The target was a HEAT repeat domain-containing protein from Oscillatoriales: MIEDKSVKTSNVQNSVISTGNVVGNITNTHSTSAQQKNLTEAAAEIQQLLAQLSQSYPTTTAKEKRDLAIKAIEEIDKNPDIKAKVINALRAGGTAALMELINNPVVRILTPMLDSLLEDAN

The starting binder was this nanobody, numbered sequentially: QVQLQESGGGLVQAGGSLRLSCAVSGSTIGIESMDWYRQAPGKQRELVASLDYYGDTDYADSVKGRFTITRDNAKNTVYLQMNSLKPEDTAVYYCHALKFVRGSSSGFYDYWGQGTQVTVSS

The predicted pose of the binder on its target:
């Protein structure tokens, strides 16, 4: 059987916070540390939002997951500070890197939706 | 927004094969899945095969092992390879996309092609 020839997006490398703990000032870790801070801050905002929404909305079916993910995007759109953090993280590290830091059933659905958020910001 | 155009349908003998194509034009950002449905006369439209954002596939029980959904991202085309065709596979086959769209009414929207006739003679 010939399976899908396209490359799965799941091959994106899982980026746990990469510390800039390199010897001395010879290696500039500020830009890497700033990118990781941007990713970590945005991931924390999304994780908290998803946790709050999950208290009120189920995620058992695919439709329920889509509905929750829509609510999450809408809440991000309503909050300029959170939206700016999310967009900055997407620009700095990419959607896959950001979503690897989030543990929630809707991550697989939310990922292509964040691509749409980034497109509109650009 | 996104437009879908099927091709490759026709008349084929039982036991034969056909390959359907679905050309995708417009923006693919936000597409969660590309799918094939079919509708036989007097019956409801039914899901045949699904291919999600990550490349994962799912099939109706009636076609498992005989049909394969694939995509060619360079050509923006989705395919349905249909082998070991039976008279029961006679139907109009529709390409479908489920796409997240942001706007005043954010949500997931269904996009359909025009359909292509597949007729399997005994």
């Amino acid at each position: 059987m010939i399976e899908d020839k396209s490359v799965k997006t799941s091959n994106v490398q899982n980026s746990v916070i990469s510390t800039g703990n390199v010897v001395g000032n010879i290696t500039n870790t500020h830009s890497t540390s700033a990118q990781q801070k941007n990713l970590t801050e945005a991931a924390a905002e999304i994780q908290q939002l998803l946790a709050q929404l999950s208290q009120s909305y189920p995620t058992t079916t695919a439709k329920e997951k889509r509905d929750l993910a829509i609510k999450a995007i809408e809440e991000i759109d309503k909050n300029p500070d959170i939206k700016a953090k999310v967009i900055n993280a997407l620009r700095a590290g990419g959607t896959a890197a950001l979503m690897e830091l989030i543990n929630n059933p809707v991550v697989r659905i939310l990922t292509p939706m964040l691509d749409s958020l980034l497109e509109d910001a650009n | 927004q996104v437009q879908l155009q099927e091709s490759g349908g026709g008349l084929v003998q039982a036991g034969g094969s056909l390959r359907l194509s679905c050309a995708v034009s417009g923006s693919t950002i936000g597409i969660e899945s590309m799918d094939w449905y079919r509708q036989a006369p007097g019956k409801q439209r039914e899901l045949v095969a699904s291919l999600d954002y990550y490349g994962d596939t799912d099939y109706a029980d009636s076609v498992k092992g005989r049909f394969t959904i694939t995509r060619d991202n360079a050509k923006n085309t989705v395919y349905l390879q249909m082998n070991s065709l039976k008279p029961e596979d006679t139907a109009v086959y529709y390409c479908h996309a489920l796409k997240f769209v942001r706007g005043s009414s954010s949500g997931f929207y269904d996009y359909w092609g025009q359909g292509t006739q597949v007729t399997v003679s005994s």

Every structure and outcome here was computed rather than measured.

## Trial 1: position 51

We began with leucine 51 to glutamate, in the binder's CDR2, where leucine had no steady hold on the target. Once it was introduced, predicted binding became neither tighter nor weaker. The pose shifted, but glutamate found no lasting partner either, and the starting design remained the running best.

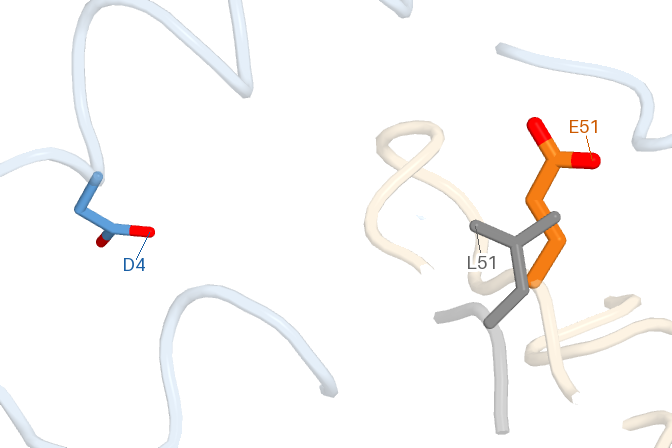
Leucine 51 to glutamate, with the old side chain gray, the new one orange and the target's Asp4 blue. Throughout, dashed lines are the polar contacts of just the one model drawn; the discussion ignores those that don't recur across predictions.

## Trial 2: position 30

Next came glycine 30 to isoleucine, in CDR1, where glycine grazed the target's Pro112. Swapped into the running best, it severely impaired predicted binding. No reliable pose emerged, perhaps because this spot needed glycine's small size or flexibility.

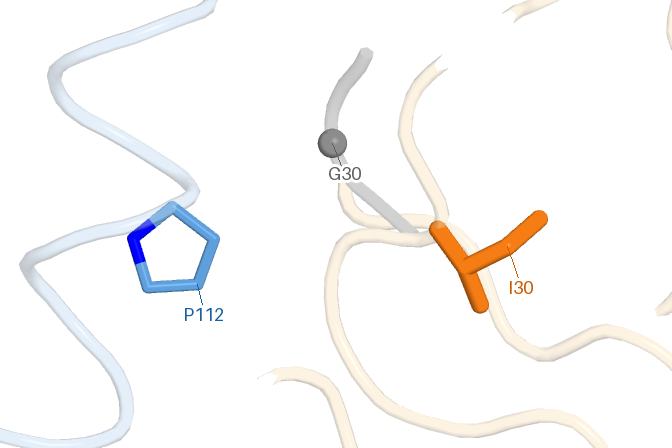
Glycine 30 to isoleucine, with the target's Pro112.

## Trial 3: positions 53 and 102

This trial paired tyrosine 53 to asparagine with arginine 102 to glutamate. On the target, Tyr53 had touched Pro112 and hydrogen-bonded to Asp115, while Arg102, in CDR3, had formed salt bridges with Asp77 and Asp120. So here's the deal: the variant was predicted to bind far worse. Its placement was uncertain. Glutamate facing two aspartates was a plausible culprit, though losing the tyrosine may also have mattered.

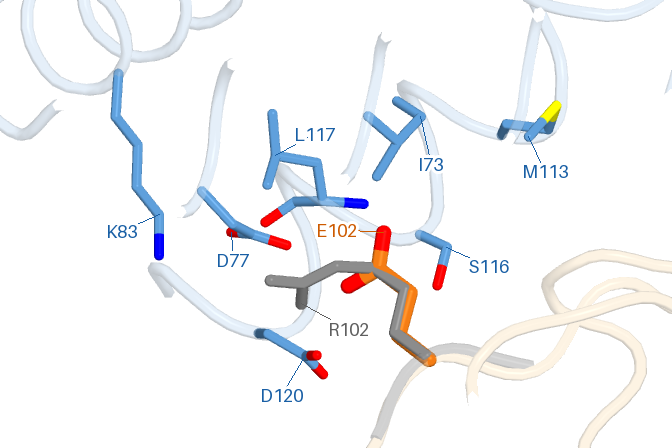
Arginine 102 to glutamate, with the target's Asp77, Lys83 and Asp120.

## Trial 4: positions 29 and 102

Then came isoleucine 29 to valine with arginine 102 to tyrosine. Ile29 had rested on the target's Asp115, Ser116 and Glu119; Arg102, despite its salt bridges, sat near the like-charged Lys83. In silico, affinity improved over the running best, and both swaps were kept.

In a shifted pose, valine retained those contacts. Tyrosine lay against the target's Ile73, Ser116, Leu117 and Asp120, hydrogen-bonding to Asp77 and Lys83 and, through the backbone, to Ser116. A neutral ring may have suited this mix of charges and hydrophobic surface, although neither swap was tested alone.

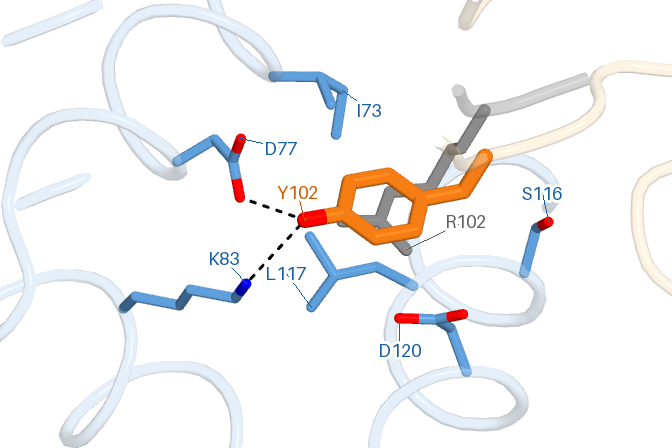
Arginine 102 to tyrosine, with the target's Ile73, Asp77, Lys83 and Leu117.

## Trial 5: position 100

Phenylalanine 100 to leucine replaced a CDR3 ring nestled against the target's Ile73, Met113 and Ser116. Against the target, the variant was predicted to perform far worse than the running best. It had no convincing pose, suggesting that hydrophobicity without the broad, flat ring was insufficient.

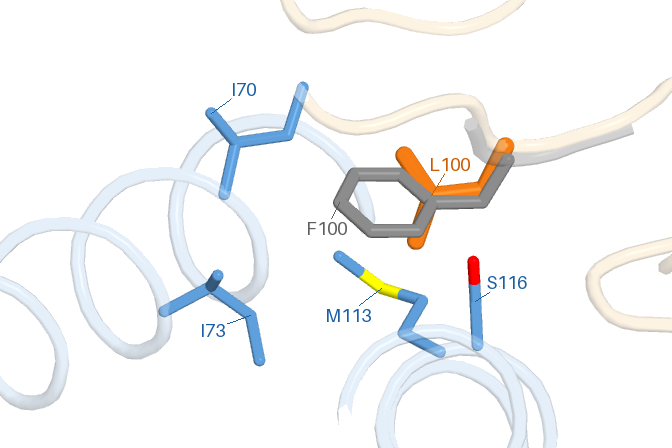
Phenylalanine 100 to leucine, with the target's Ile73, Met113 and Ser116.

## Trial 6: positions 56 and 100

Phenylalanine 100 to leucine returned alongside aspartate 56 to methionine, which replaced a CDR2 salt-bridge partner of the target's Arg108. Once both were introduced, the nanobody became a much weaker predicted binder, with no dependable pose. Leucine alone had done that, so methionine's effect stayed unknown.

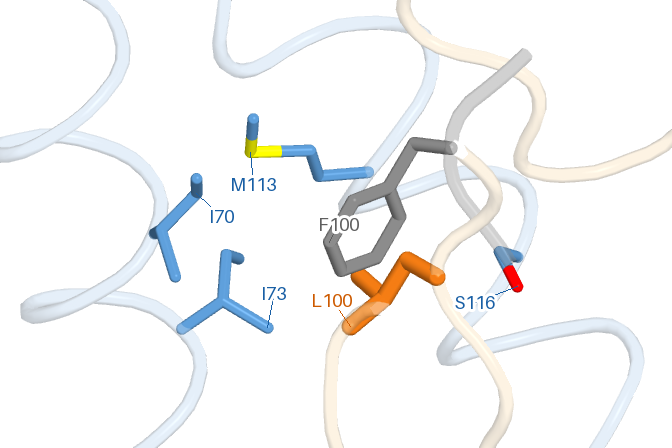
Phenylalanine 100 to leucine, with the target's Ile70, Ile73 and Met113.

## Trial 7: positions 27 and 32

In CDR1 came serine 27 to valine and glutamate 32 to proline. Ser27 had hydrogen-bonded to the target's Glu119, while Glu32 brushed Arg66 and Ile109. Swapped into the running best, the pair sharply impaired modelled binding. Proline met the target's Pro112, but valine lost contact, and the binder's Tyr54 and Tyr102 each lost a backbone hydrogen bond. The missing hydroxyl or a stiffened loop could have been responsible.

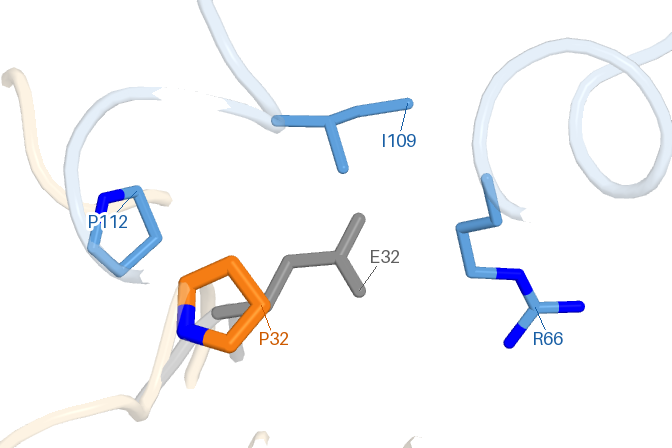
Glutamate 32 to proline, with the target's Arg66, Ile109 and Pro112.

## Trial 8: position 30

Glycine 30 to glutamate changed a residue that just skimmed the target's Pro112 and Ser116. Here's the deal with this one: predicted binding was far worse. Glutamate reached Ser116 but approached the like-charged Glu119, and the binder's Val29 lost its contacts. Taken with the isoleucine result, this suggested crowding, here compounded by repulsion.

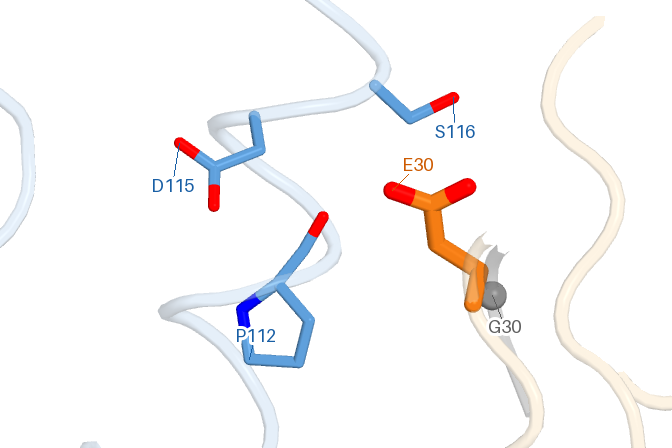
Glycine 30 to glutamate, with the target's Pro112, Asp115 and Ser116.

## Trial 9: position 102

Tyrosine 102 to valine replaced the ring linking the target's Asp77 and Lys83. In silico, affinity declined relative to the running best. Valine still touched the target's Ser116, Leu117 and Asp120, but no longer Ile73, Asp77 or Lys83. The binder's Phe100 gained a backbone hydrogen bond to Ser116, apparently too little to replace tyrosine's reach and hydroxyl.

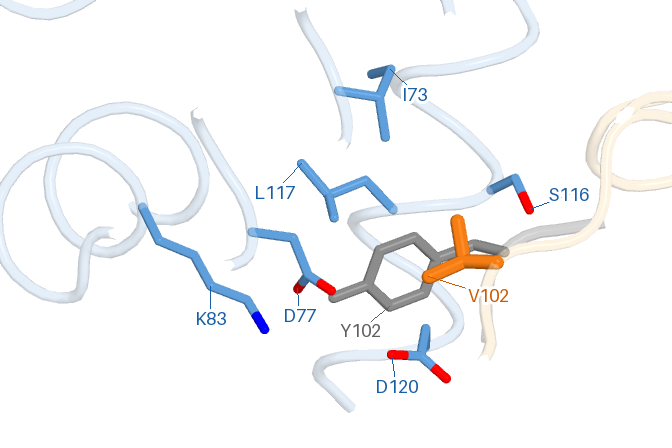
Tyrosine 102 to valine, with the target's Asp77, Lys83 and Leu117.

## Trial 10: positions 54 and 100

Next were tyrosine 54 to alanine and phenylalanine 100 to tyrosine. Tyr54 had hydrogen-bonded to the target's Thr111 and the backbone of Arg108; Phe100 had touched Ile73, Met113 and Ser116. Against the target, the variant was predicted to outperform the running best, and both swaps were carried forward.

The pose shifted. Alanine touched the target's Arg108, and Tyr100 sat on Met113 with a backbone hydrogen bond to Ser116. The binder's Glu32 settled onto Ile109 and Pro112, while its Asp52 lost a salt bridge and its Tyr53 a hydrogen bond. These mixed changes did not clearly explain the gain or credit either swap.

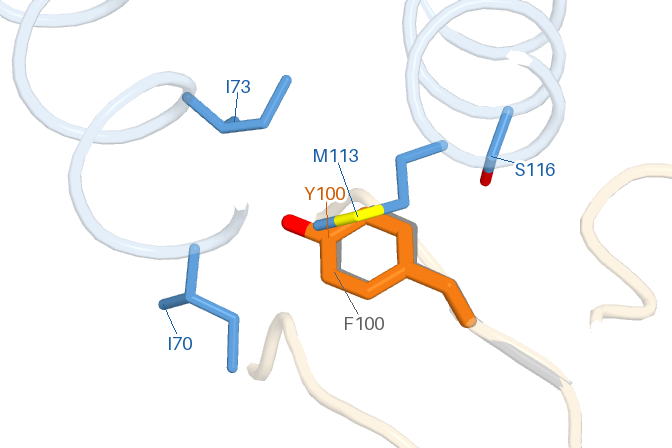
Phenylalanine 100 to tyrosine, with the target's Ile73, Met113 and Ser116.

## Trial 11: positions 32 and 54

Glutamate 32 to phenylalanine came with alanine 54 to glutamine. Glu32 had leaned on the target's Ile109 and Pro112, and Ala54 on Arg108. Once these were introduced, predicted binding became far weaker. No trustworthy pose emerged; either larger side chain might have disturbed the fit.

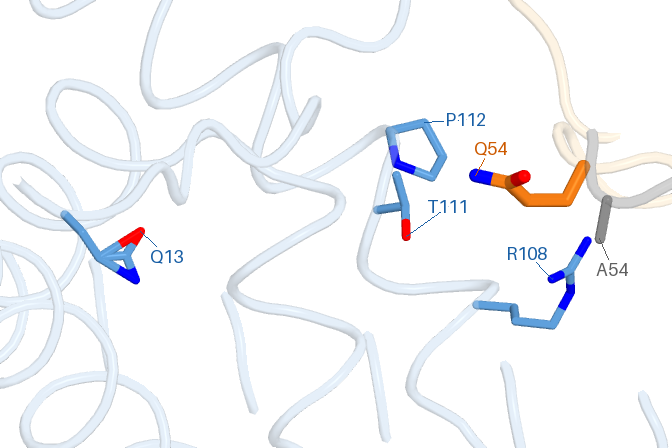
Alanine 54 to glutamine, with the target's Arg108, Thr111 and Pro112.

## Trial 12: position 98

Leucine 98 to aspartate changed a CDR3 residue lying against the target's Arg66. Swapped into the running best, it boosted predicted binding and was kept. Aspartate formed a salt bridge with Arg66, probably suiting that positive charge better than leucine had. The binder's Asp52 also regained its bridge to the target's Arg108, as Ala54 slipped off that arginine.

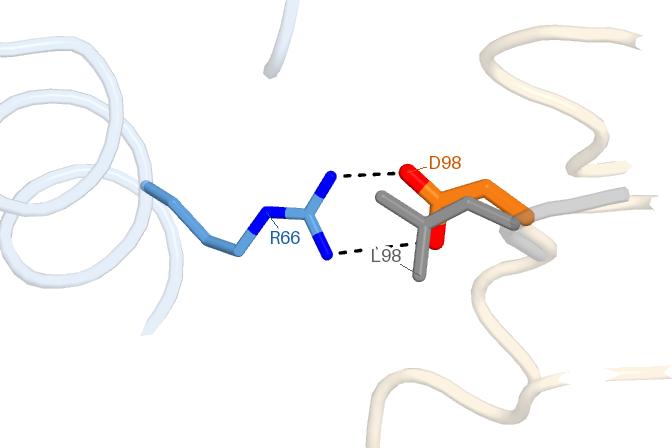
Leucine 98 to aspartate, with the target's Arg66.

## Trial 13: positions 100 and 102

Tyrosine 100 to methionine joined tyrosine 102 to glutamine. The first ring had covered the target's Met113 and Ser116, the second the patch around Asp77 and Leu117. So here's the deal: modelled binding was much worse. The pose was unresolved, plausibly because flexible chains could not stand in for rings.

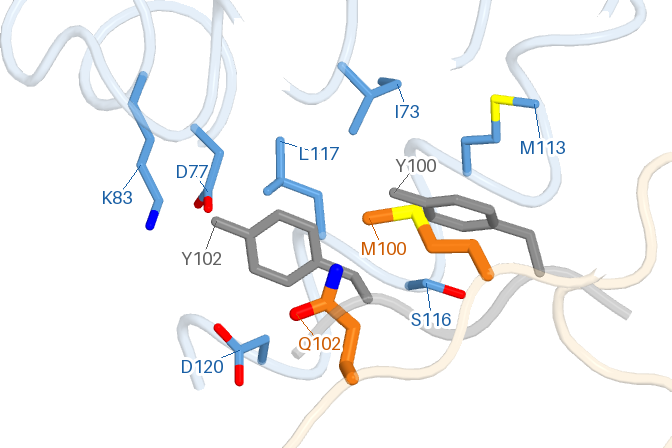
Tyrosine 100 to methionine and tyrosine 102 to glutamine, with the target's Asp77, Met113 and Ser116.

## Trial 14: positions 102 and 108

Tyrosine 102 to proline came with phenylalanine 108 to aspartate. Tyr102 had bonded to the target's Asp77 and Lys83, while Phe108, also in CDR3, covered Arg66, Ile70 and Met113. In silico, affinity fell far below the running best's. No credible pose remained. Proline may have distorted the loop, or aspartate may have suited the hydrophobic patch poorly.

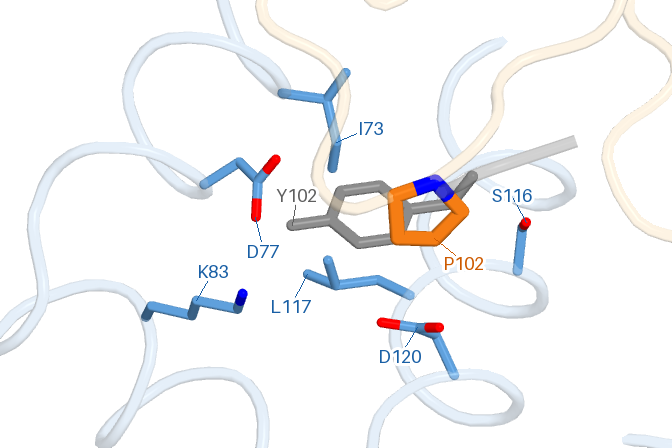
Tyrosine 102 to proline, with the target's Asp77, Lys83 and Leu117.

## Trial 15: position 32

Glutamate 32 to leucine altered the residue resting on the target's Ile109 and Pro112. The variant was predicted to perform far worse than the running best. Leucine touched only Pro112, and backbone hydrogen bonds vanished between the binder's Tyr53 and the target's Arg108, and likewise between Tyr100 and Ser116. Glutamate may have helped seat the loops, though its contacts did not show how.

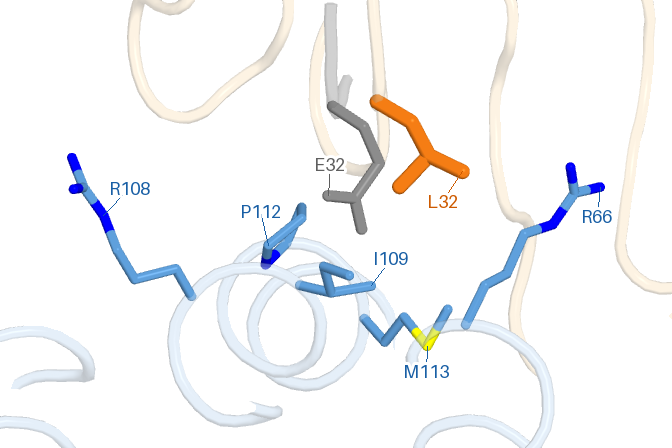
Glutamate 32 to leucine, with the target's Arg108, Ile109 and Pro112.

## Trial 16: positions 56 and 100

Aspartate 56 to phenylalanine accompanied tyrosine 100 to arginine. Asp56 had paired with the target's Arg108, and Tyr100 had covered Met113 and Ser116. Once both were in, the nanobody became a far weaker predicted binder, lacking a settled pose. Losing the salt bridge or putting charge against methionine could each explain it.

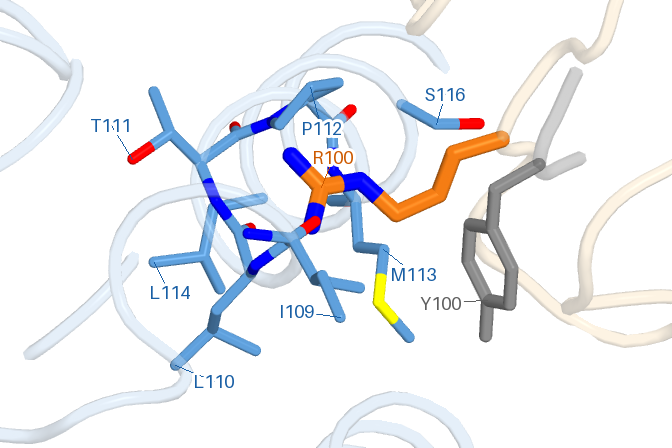
Tyrosine 100 to arginine, with the target's Met113 and Ser116.

## Trial 17: positions 29 and 98

Then came valine 29 to lysine with aspartate 98 to glutamine. Val29 had touched the target's Asp115, Ser116 and Glu119, and Asp98 had paired with Arg66. Swapped into the running best, they greatly impaired computed binding. Lysine lay against both acidic residues without forming a salt bridge, glutamine offered Arg66 only a hydrogen bond, and the binder's Phe108 left the target's Met113. Weaker charge pairing and looser packing may both have contributed.

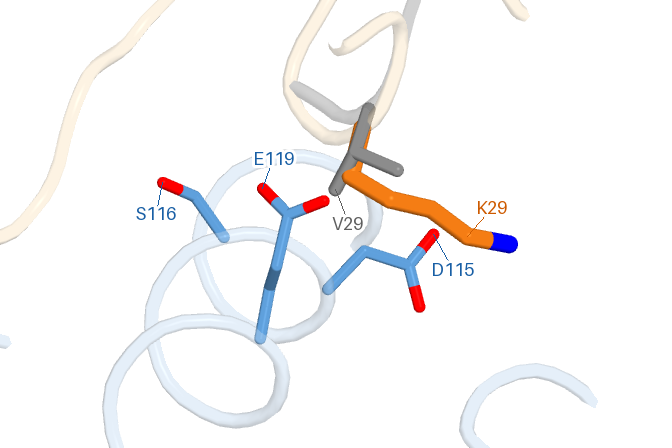
Valine 29 to lysine, with the target's Asp115, Ser116 and Glu119.

## Trial 18: positions 27 and 102

Serine 27 to methionine was paired with tyrosine 102 to aspartate. Ser27 had hydrogen-bonded to the target's Glu119, and Tyr102 to Asp77 and Lys83. Here's the deal: predicted binding was far worse. No clear pose emerged. Aspartate was probably repelled by the target's Asp77 and Asp120, and methionine lacked serine's hydroxyl.

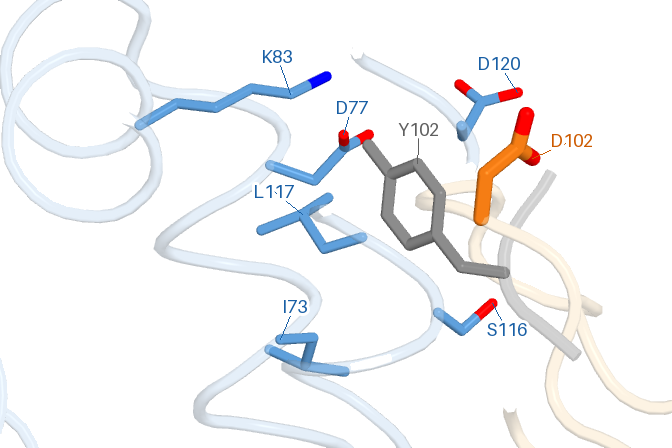
Tyrosine 102 to aspartate, with the target's Asp77, Lys83 and Asp120.

## What the target wanted

The overall best came from trial 12, carried Val29, Ala54, Asp98, Tyr100 and Tyr102, and was predicted to bind far better than the start: QVQLQESGGGLVQAGGSLRLSCAVSGSTVGIESMDWYRQAPGKQRELVASLDYAGDTDYADSVKGRFTITRDNAKNTVYLQMNSLKPEDTAVYYCHADKYVYGSSSGFYDYWGQGTQVTVSS

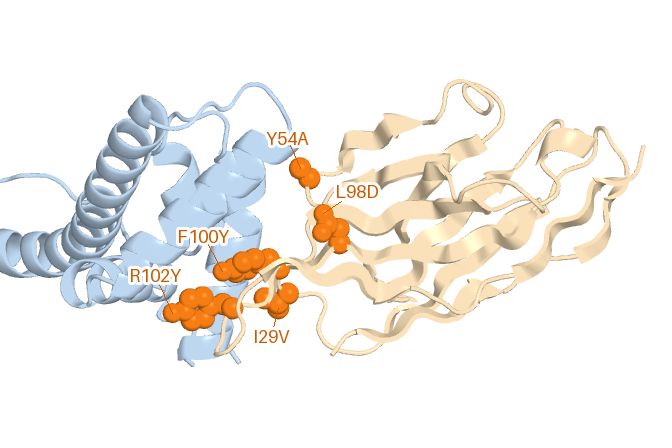
The final complex, with the target pale blue, the binder pale orange and the changed side chains as orange spheres.

The predictions favored three aromatic rings in CDR3: Tyr100 on the target's Met113 and Ser116, Phe108 on Ile70 and Met113, and Tyr102 spanning hydrophobic surface to reach Asp77 and Lys83. They also favored acids facing the target's arginines, with the binder's Asp98 at Arg66, and its Asp52 and Asp56 at Arg108, where Tyr53 added packing and a hydrogen bond. In CDR1, they favored serine's hydroxyl at 27, a branched hydrophobic residue at 29, glycine at 30 and glutamate at 32.

The clearest things to avoid, each seen in a single swap, were bulk at binder position 30, leucine at 32 or 100, and a short side chain like valine at 102. Acids at 102 also looked unfavorable, though that rested on paired swaps, as did the preferences at 27, 29, 53, 56 and 108.